Replacements in a nanobody against Immunity protein 35

The target is Immunity protein 35 of a polymorphic toxin system, from Spongiactinospora.

Target sequence: MSARHVEGTEATMITDAEIHLEKLATELELRGFAVRLRVKEGWSPSLSVTNPKAPVLAEHILVMADAEGQVAFYFPWPMRIAPVTELITAADSVERVLAETGRPPRAVPAAH

Starting nanobody, numbered sequentially along its chain: EVQLVESGGGLVQAGGSLRLSCVASGITIGGYFLAWYRQPPGNERDWVATIFGDSTFYADSVKGRFTVSRDNAKNTLYLQMNSLEPEDTATYYCWDFHHNIWGQGTLVTVSS

Structure prediction before any mutation:
Amino acid sequence: MSARHVEGTEATMITDAEIHLEKLATELELRGFAVRLRVKEGWSPSLSVTNPKAPVLAEHILVMADAEGQVAFYFPWPMRIAPVTELITAADSVERVLAETGRPPRAVPAAH
Amino acid sequence: EVQLVESGGGLVQAGGSLRLSCVASGITIGGYFLAWYRQPPGNERDWVATIFGDSTFYADSVKGRFTVSRDNAKNTLYLQMNSLEPEDTATYYCWDFHHNIWGQGTLVTVSS
């Protein structure tokens, strides 16, 4: 069961993840956010996003596949944002999170 | 079967340090998304830290005091907790995102 996510899938995910994060970074930058794509050989890519009007509002965004193979953007605690194919929806959600004063406590992930 | 077993909890005075361990079986630690959560007495589980590949992420309340790391040879995830405060008193859980599997927990008590 765990092996299906280890064999080759992680390497493919990392390559595809960078592409998806670049697209999201472009959209968020157009909306006025400060973004930094973090890519390092052997590391999982991530996107750092900061609201320049309220710099304490900053987050990291990852790309992960669920057990059914759907690839989506996630916050690290984790919270699913949107499928990588729904770029506008993802950007809308990130904008809402980074526009709020103070962030709510992070919820425990749902069981199964 | 994926199993996660936490250990290393105990009683420590404020300002002290502890290192928690989470031994995984059925997965290779370095290839998966793993997190530490904690549940203070009478409260909900709160996210503490996430490790994914070489990327690490921390809740604001523990940033700079806690460090998540791994030892691939021992298939073990660690949480180094420094400058402990009474608010850190909780049962600490290791969690596997892809299988939605929790460990049994290890109790940390920080006395004044």

Every structure and binding outcome here is a computed prediction rather than a measurement.

1. Q: Is S55E predicted to bind better or worse than the starting design? A: Better, and it becomes the running best. In the binder's CDR2, S55 hydrogen-bonds to the backbone of target S44. The longer, negative E55 forms a salt bridge with target R38 and a hydrogen bond to S46. The pose shifts, and binder D54 gains salt bridges to target R38 and K40. Matching this positive patch probably outweighs the packing lost at binder F97 and W102.

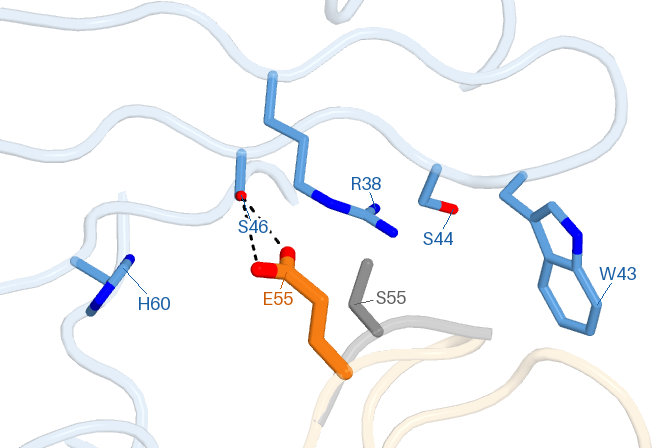
S55E near target R38, S44 and S46, with the old side chain gray, the new one orange and target residues blue. Dashes in these pictures mark polar contacts in a single prediction; the text goes by what most predictions agree on, which may be fewer bonds.

2. Q: What is the predicted verdict on F52N+T56F+Y58F? A: Strongly detrimental. Within CDR2, F52 lies against target S44, L62 and M64, while T56 and Y58 make no steady contact. The candidate has no reliable modelled placement. Small, polar asparagine may cover the hydrophobic L62 and M64 poorly, though the replacements cannot be judged separately.

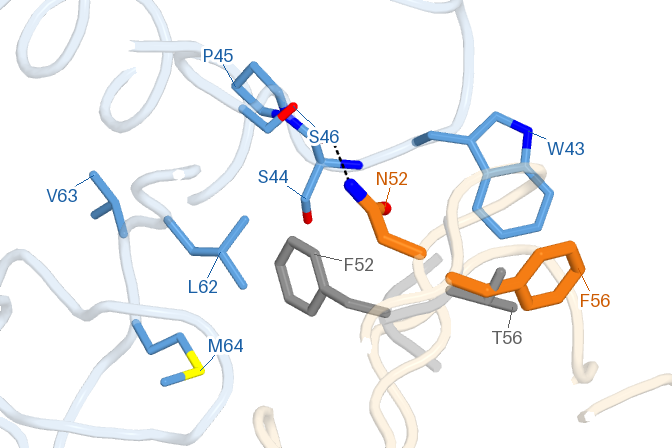
F52N and T56F near target S44, L62 and M64.

3. Q: Is E55D a predicted improvement over the running best? A: No, it is a large step backward, with no dependable binding position. Aspartate keeps the charge but is one carbon shorter, so it may fail to reach target R38 and S46 as glutamate does. Charge alone appears insufficient here.

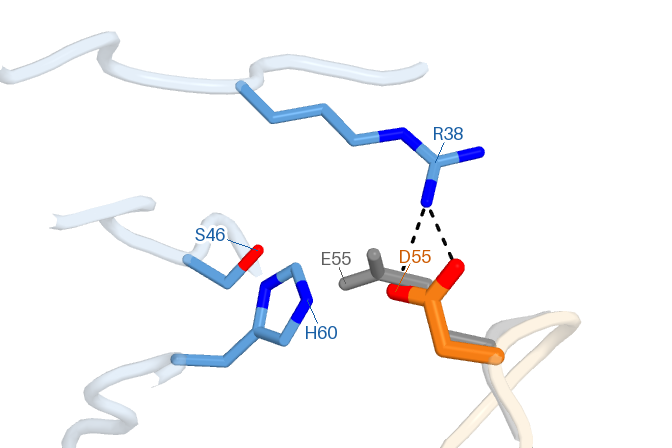
E55D near target R38, S46 and H60.

4. Q: Would T50L+F57T+Y58F be a predicted gain or loss? A: A large loss, leaving the complex uncertain. In CDR2, T50 hydrogen-bonds to the backbone of target P76, and F57 rests against target H60, L62 and P76. Leucine cannot make that bond, and threonine offers far less surface than a ring. Either could matter, and Y58F is not isolated.

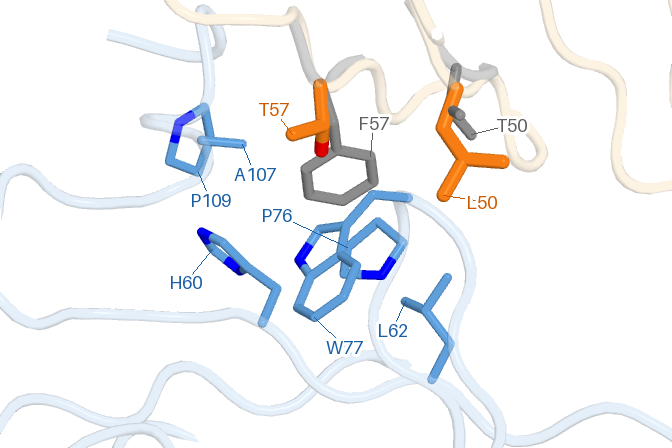
F57T and T50L laid onto the earlier design's pose, near target H60, L62 and P76.

5. Q: Is F52L+D54E+F97L predicted to be the better binder? A: No, it is predicted far worse and finds no convincing fit. It removes the ring at 52 and that of CDR3's F97, which meets target M64 and Y74. It also lengthens the acid paired with target R38 and K40. The chemistry is similar throughout, which suggests that shape matters at one or more of these positions.

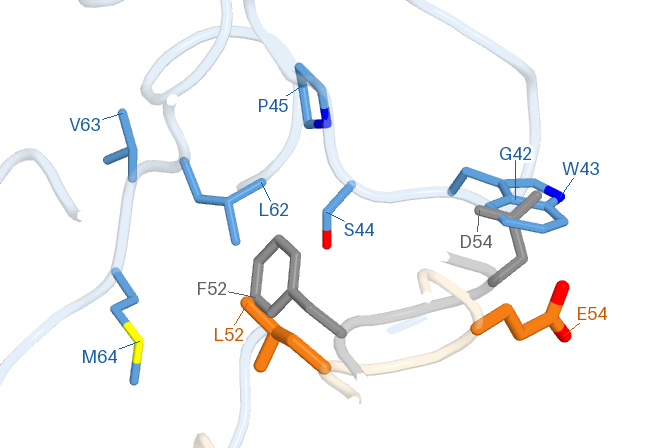
F52L and D54E near target W43, S44, L62 and M64.

6. Q: After F52R+F57R, does predicted binding go down? A: Yes, it goes down. The pose shifts and both arginines find polar partners: R52 hydrogen-bonds to target S44 and S46, and R57 pairs with target E59. However, the rings' contacts with target L62 disappear, R52 sits near the like-charged target R38, and binder D54 loses its bridge to R38. The new bonds apparently fail to repay these costs.

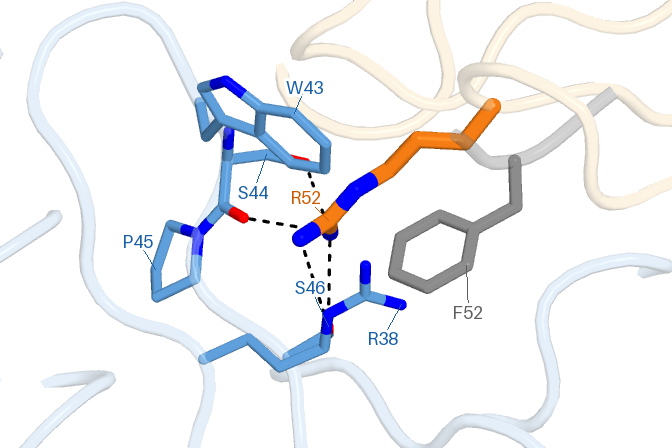
F52R near target R38, S44 and S46, with the old binder laid onto the new pose.

7. Q: Should Y32N+F52Y+E55G bind better or worse than the running best? A: Worse, by prediction. CDR1 position 32 makes no steady contact before or after. In a shifted pose, Y52 keeps target S44 but leaves L62 and M64. Glycine gives up E55's contacts, and binder D54 loses its bridge to target K40. Weakening both the hydrophobic and the charged contacts is a plausible cause.

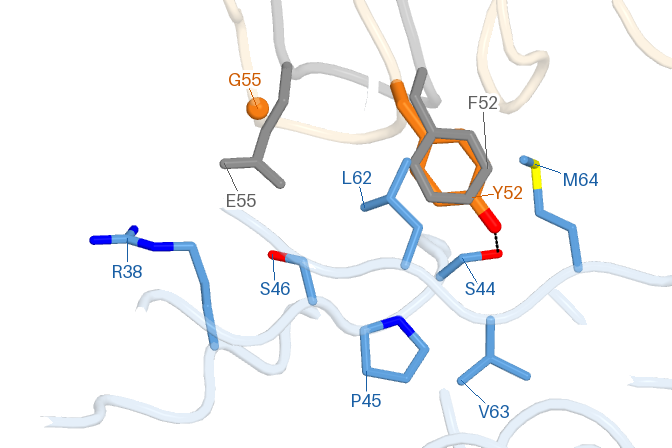
F52Y and E55G near target R38, S44, L62 and M64.

8. Q: What is the computed verdict on E55G+H99G? A: Detrimental, and the placement is uncertain. CDR3's H99 has no steady target contact, so losing E55's bonds to target R38 and S46 is the more visible cost. The glycines might also loosen their loops.

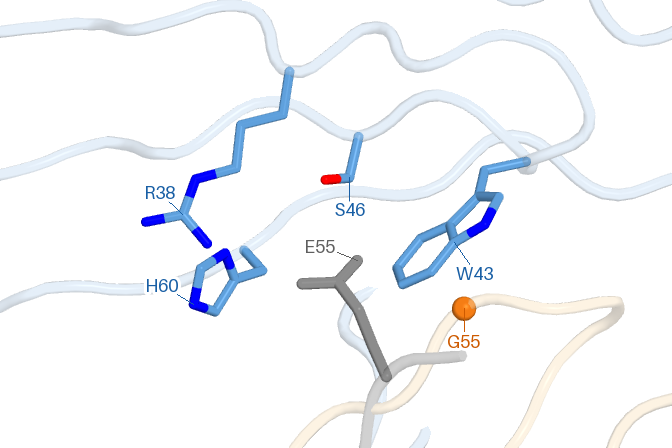
E55G near target R38, W43 and S46.

9. Q: Is F33L+E55S+F57W expected to improve on the running best? A: No, it is on par and is not carried forward. In CDR1, L33 retains target L62 and P76 but loses M64 and P78. S55 only grazes target H60, and the salt bridges from binder 54 and 55 vanish. In the shifted pose, W57 hydrogen-bonds to target E59 and reaches W77, while binder Y32 meets target G42 and W43. These additions may offset the losses.

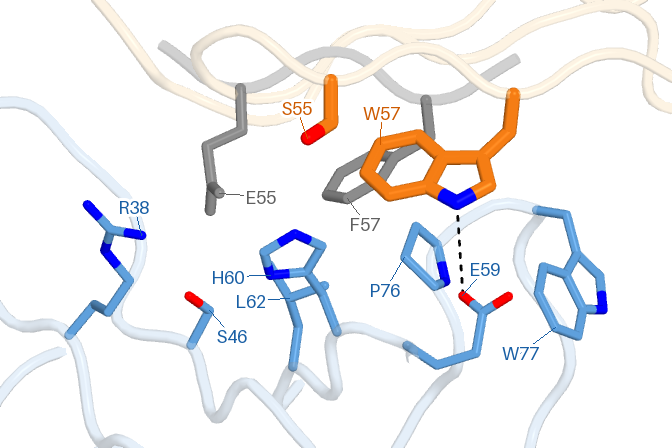
F57W and E55S near target R38, E59, H60 and W77.

10. Q: Would G31N+Y32R be a gain or a loss in predicted binding? A: A gain, and it joins S55E in the running best. Neither CDR1 position has a steady contact beforehand. N31 now leans on target W43, while R32 has no steady partner. The pose shifts, bringing binder R45, W95 and N100 against V108, P109 and A110 in the target's tail. The benefit may therefore be partly indirect, and neither replacement can take sole credit.

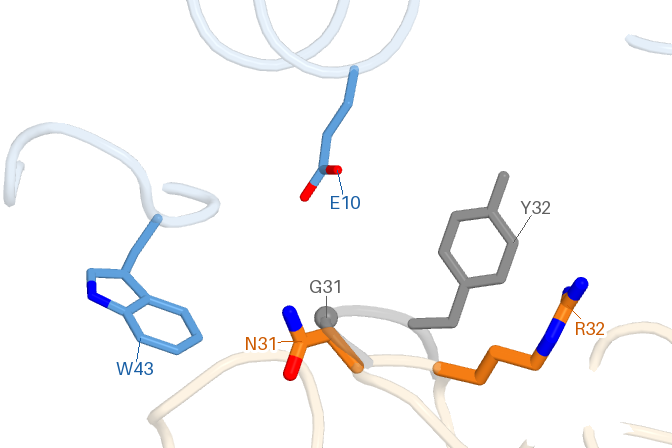
G31N and Y32R near target E10 and W43.

11. Q: Is F52N+D54I+W95V predicted to be the stronger binder? A: No, it is predicted far weaker, without a trustworthy pose. Besides losing the ring at 52, it removes the charge facing target R38 and K40 and shrinks CDR3's W95, which lies against target P78 and P109. Prolines sit well against aromatic faces, and valine has none. Any of these changes could contribute.

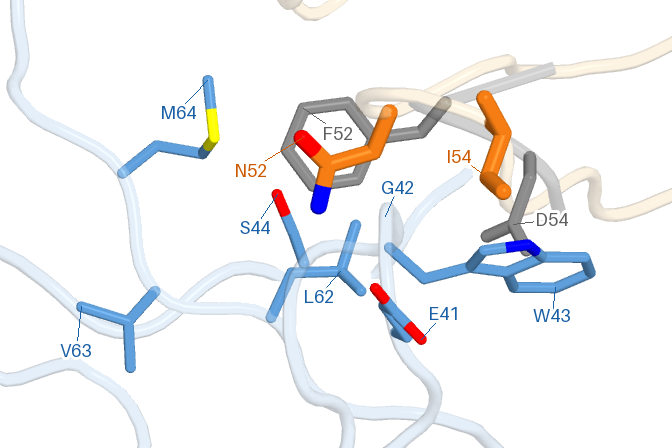
F52N and D54I near target W43, S44, L62 and M64.

12. Q: Does modelled binding fall after T50A+E55G+F97G? A: Yes, sharply, and no credible arrangement emerges. The replacements strip away the hydroxyl bonded to target P76, the acid paired with R38, and the ring against M64 and Y74. The damage is probably spread across the interface.

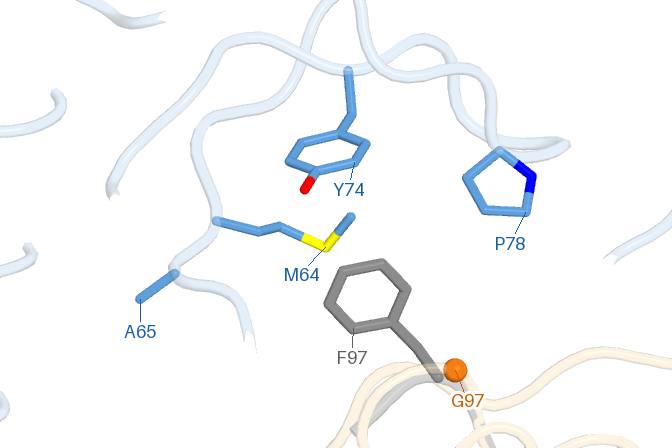
F97G laid onto the earlier design's pose, near target M64, Y74 and P78.

13. Q: Is F97Y expected to bind better or worse than the running best? A: Far worse, with no reliable pose. Tyrosine merely adds a hydroxyl to the ring that meets target M64 and Y74. That group may be crowded or lack a bonding partner, but the contacts do not establish why it costs so much.

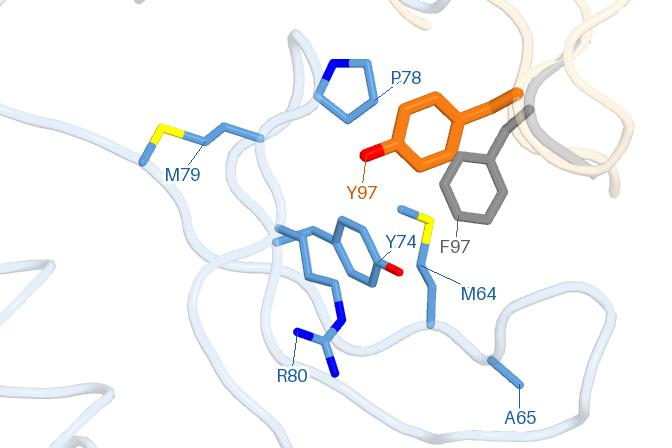
F97Y laid onto the earlier design's pose, near target M64, A65 and Y74.

14. Q: What verdict is predicted for F33I+D54N+I101P? A: Strongly detrimental, with the binding position unresolved. Binder F33 spans target L62, M64, P76 and P78, which branched isoleucine may fit poorly. Asparagine removes the charge facing target R38 and K40. CDR3's I101 only brushes target H112, but proline could bend the loop. Their effects cannot be separated.

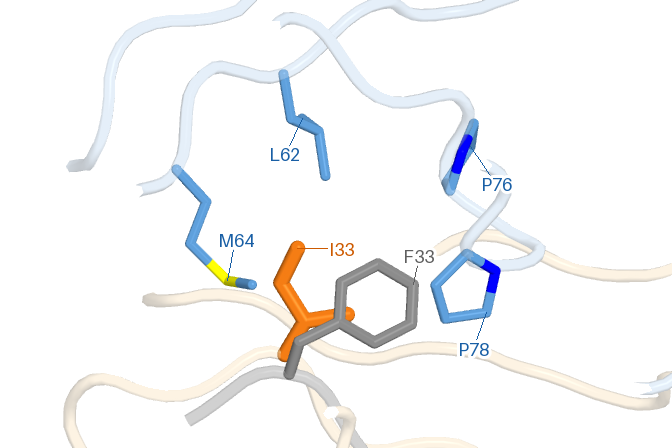
F33I near target L62, M64, P76 and P78.

15. Q: Is F57N an improvement in predicted binding? A: No, it is a major step backward, and no convincing complex forms in the model. This lone replacement swaps the ring against target H60, L62 and P76 for a small amide, suggesting that the surface needs broad hydrophobic cover.

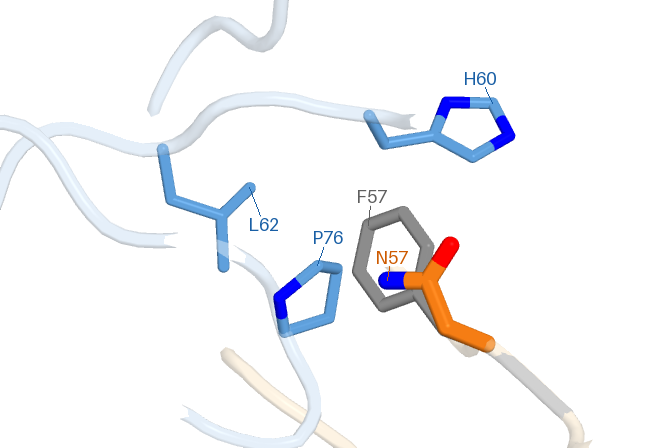
F57N laid onto the earlier design's pose, near target H60, L62 and P76.

16. Q: Would F33L+D54N be a computed gain or loss? A: A large loss. L33 keeps target M64 and P78 but gives up L62 and P76. N54 still touches target W43 but forms no salt bridges, and binder E55 loses its hydrogen bond to target S46. Since F33L also appears in the level candidate 9, the missing charge is the likelier cause.

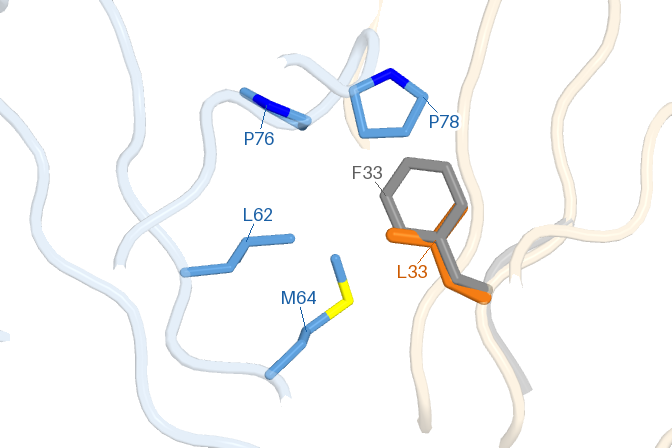
F33L near target L62, M64, P76 and P78.

17. Q: Is F33L+G53D+N100H predicted to be the better binder? A: Yes, predicted better, and all three enter the running best. L33 again keeps only target M64 and P78. In CDR2, G53 just skims target W43, whereas D53 rests against it and hydrogen-bonds to the side chain and backbone of target S44. H100 trades a hydrogen bond to target A110 for glancing contacts, and framework Y37 gains packing against target W77. D53 is the most apparent source of the gain, though it is not tested alone.

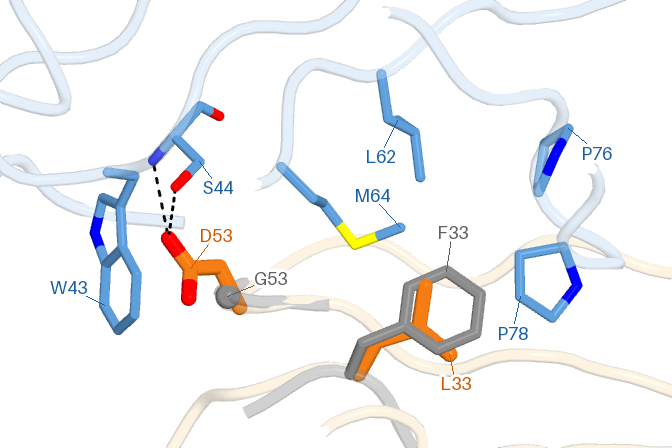
F33L and G53D near target W43, S44, M64 and P78.

18. Q: After F97R, is binding predicted to go down? A: Yes, it drops. R97 stays against target M64 and hydrogen-bonds to Y74 and the backbone of A65, but loses the ring's packing with Y74 and P78. Binder N31 and Y37 also lose packing against target W43 and W77, respectively. As with tyrosine, added polarity seems a poor substitute for phenylalanine's fit.

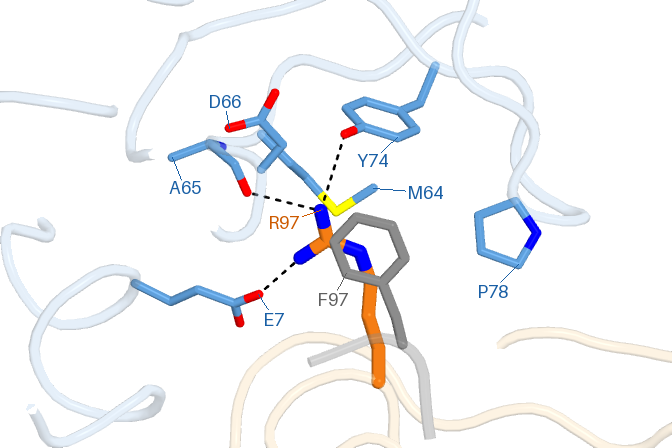
F97R near target M64, A65, Y74 and P78.

19. Q: Is E55S+F57W+H100N predicted to bind better or worse than the running best? A: Far worse. S55 keeps only a hydrogen bond to target R38, W57 covers the same target residues as F57, and N100 regains its bond to target A110. Framework Y37 and W47 lose packing against target W77 and P76, respectively. Unlike in candidate 9, W57 finds no new partners, which may leave the lost salt bridge uncompensated.

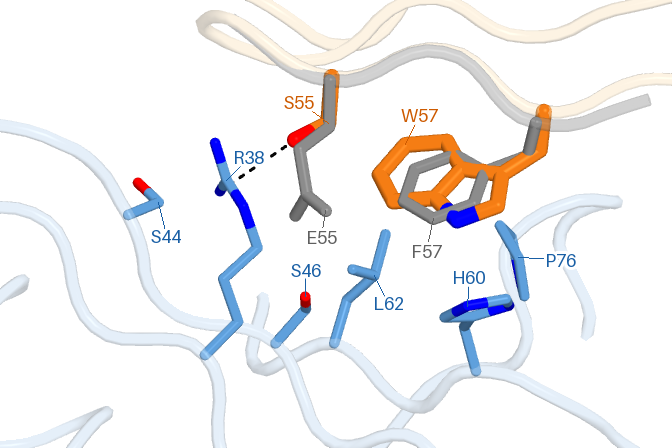
F57W and E55S near target R38, H60, L62 and P76.

The best design overall is candidate 17, carrying G31N+Y32R+F33L+G53D+S55E+N100H. It is predicted to bind far better than the start, with a confidently modelled interface.

Final sequence: EVQLVESGGGLVQAGGSLRLSCVASGITIGNRLLAWYRQPPGNERDWVATIFDDETFYADSVKGRFTVSRDNAKNTLYLQMNSLEPEDTATYYCWDFHHHIWGQGTLVTVSS

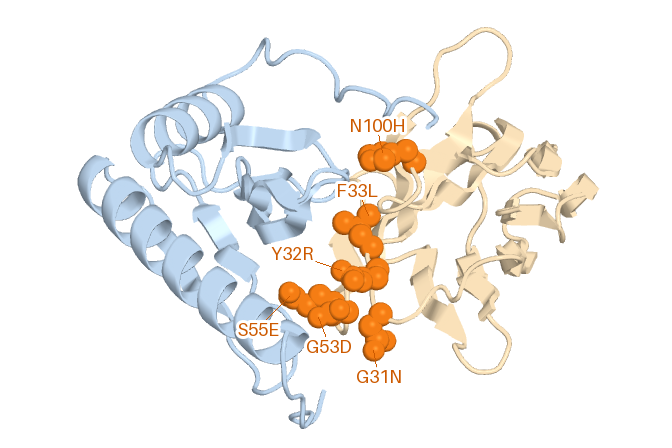
The whole final complex, with the target pale blue, the binder pale orange and side chains that differ from the start as orange spheres.

The predictions favor an acidic CDR2 beside a group of hydrophobic side chains. Binder D54 and E55 complement target R38 and K40, with glutamate preferred over aspartate at 55. Binder D53 bonds to target S44, and N31 rests against target W43, although each arrives alongside other replacements.

They also favor phenylalanine at binder 52, 57 and 97, covering the target surface formed by H60, L62, M64, Y74, P76 and P78. The support is clearest at 57 and 97, where replacements are tested alone, while position 33 can accommodate leucine. The best design retains binder T50's hydrogen bond to target P76, and Y37, R45, W47, W95 and W102 against target residues 76–78 and the tail.

The predictions disfavor shortening or neutralizing the acids at binder 54 and 55, bringing positive charge near target R38, and exchanging the interface rings for small or polar side chains. At binder 97, even an added hydroxyl is predicted to be costly.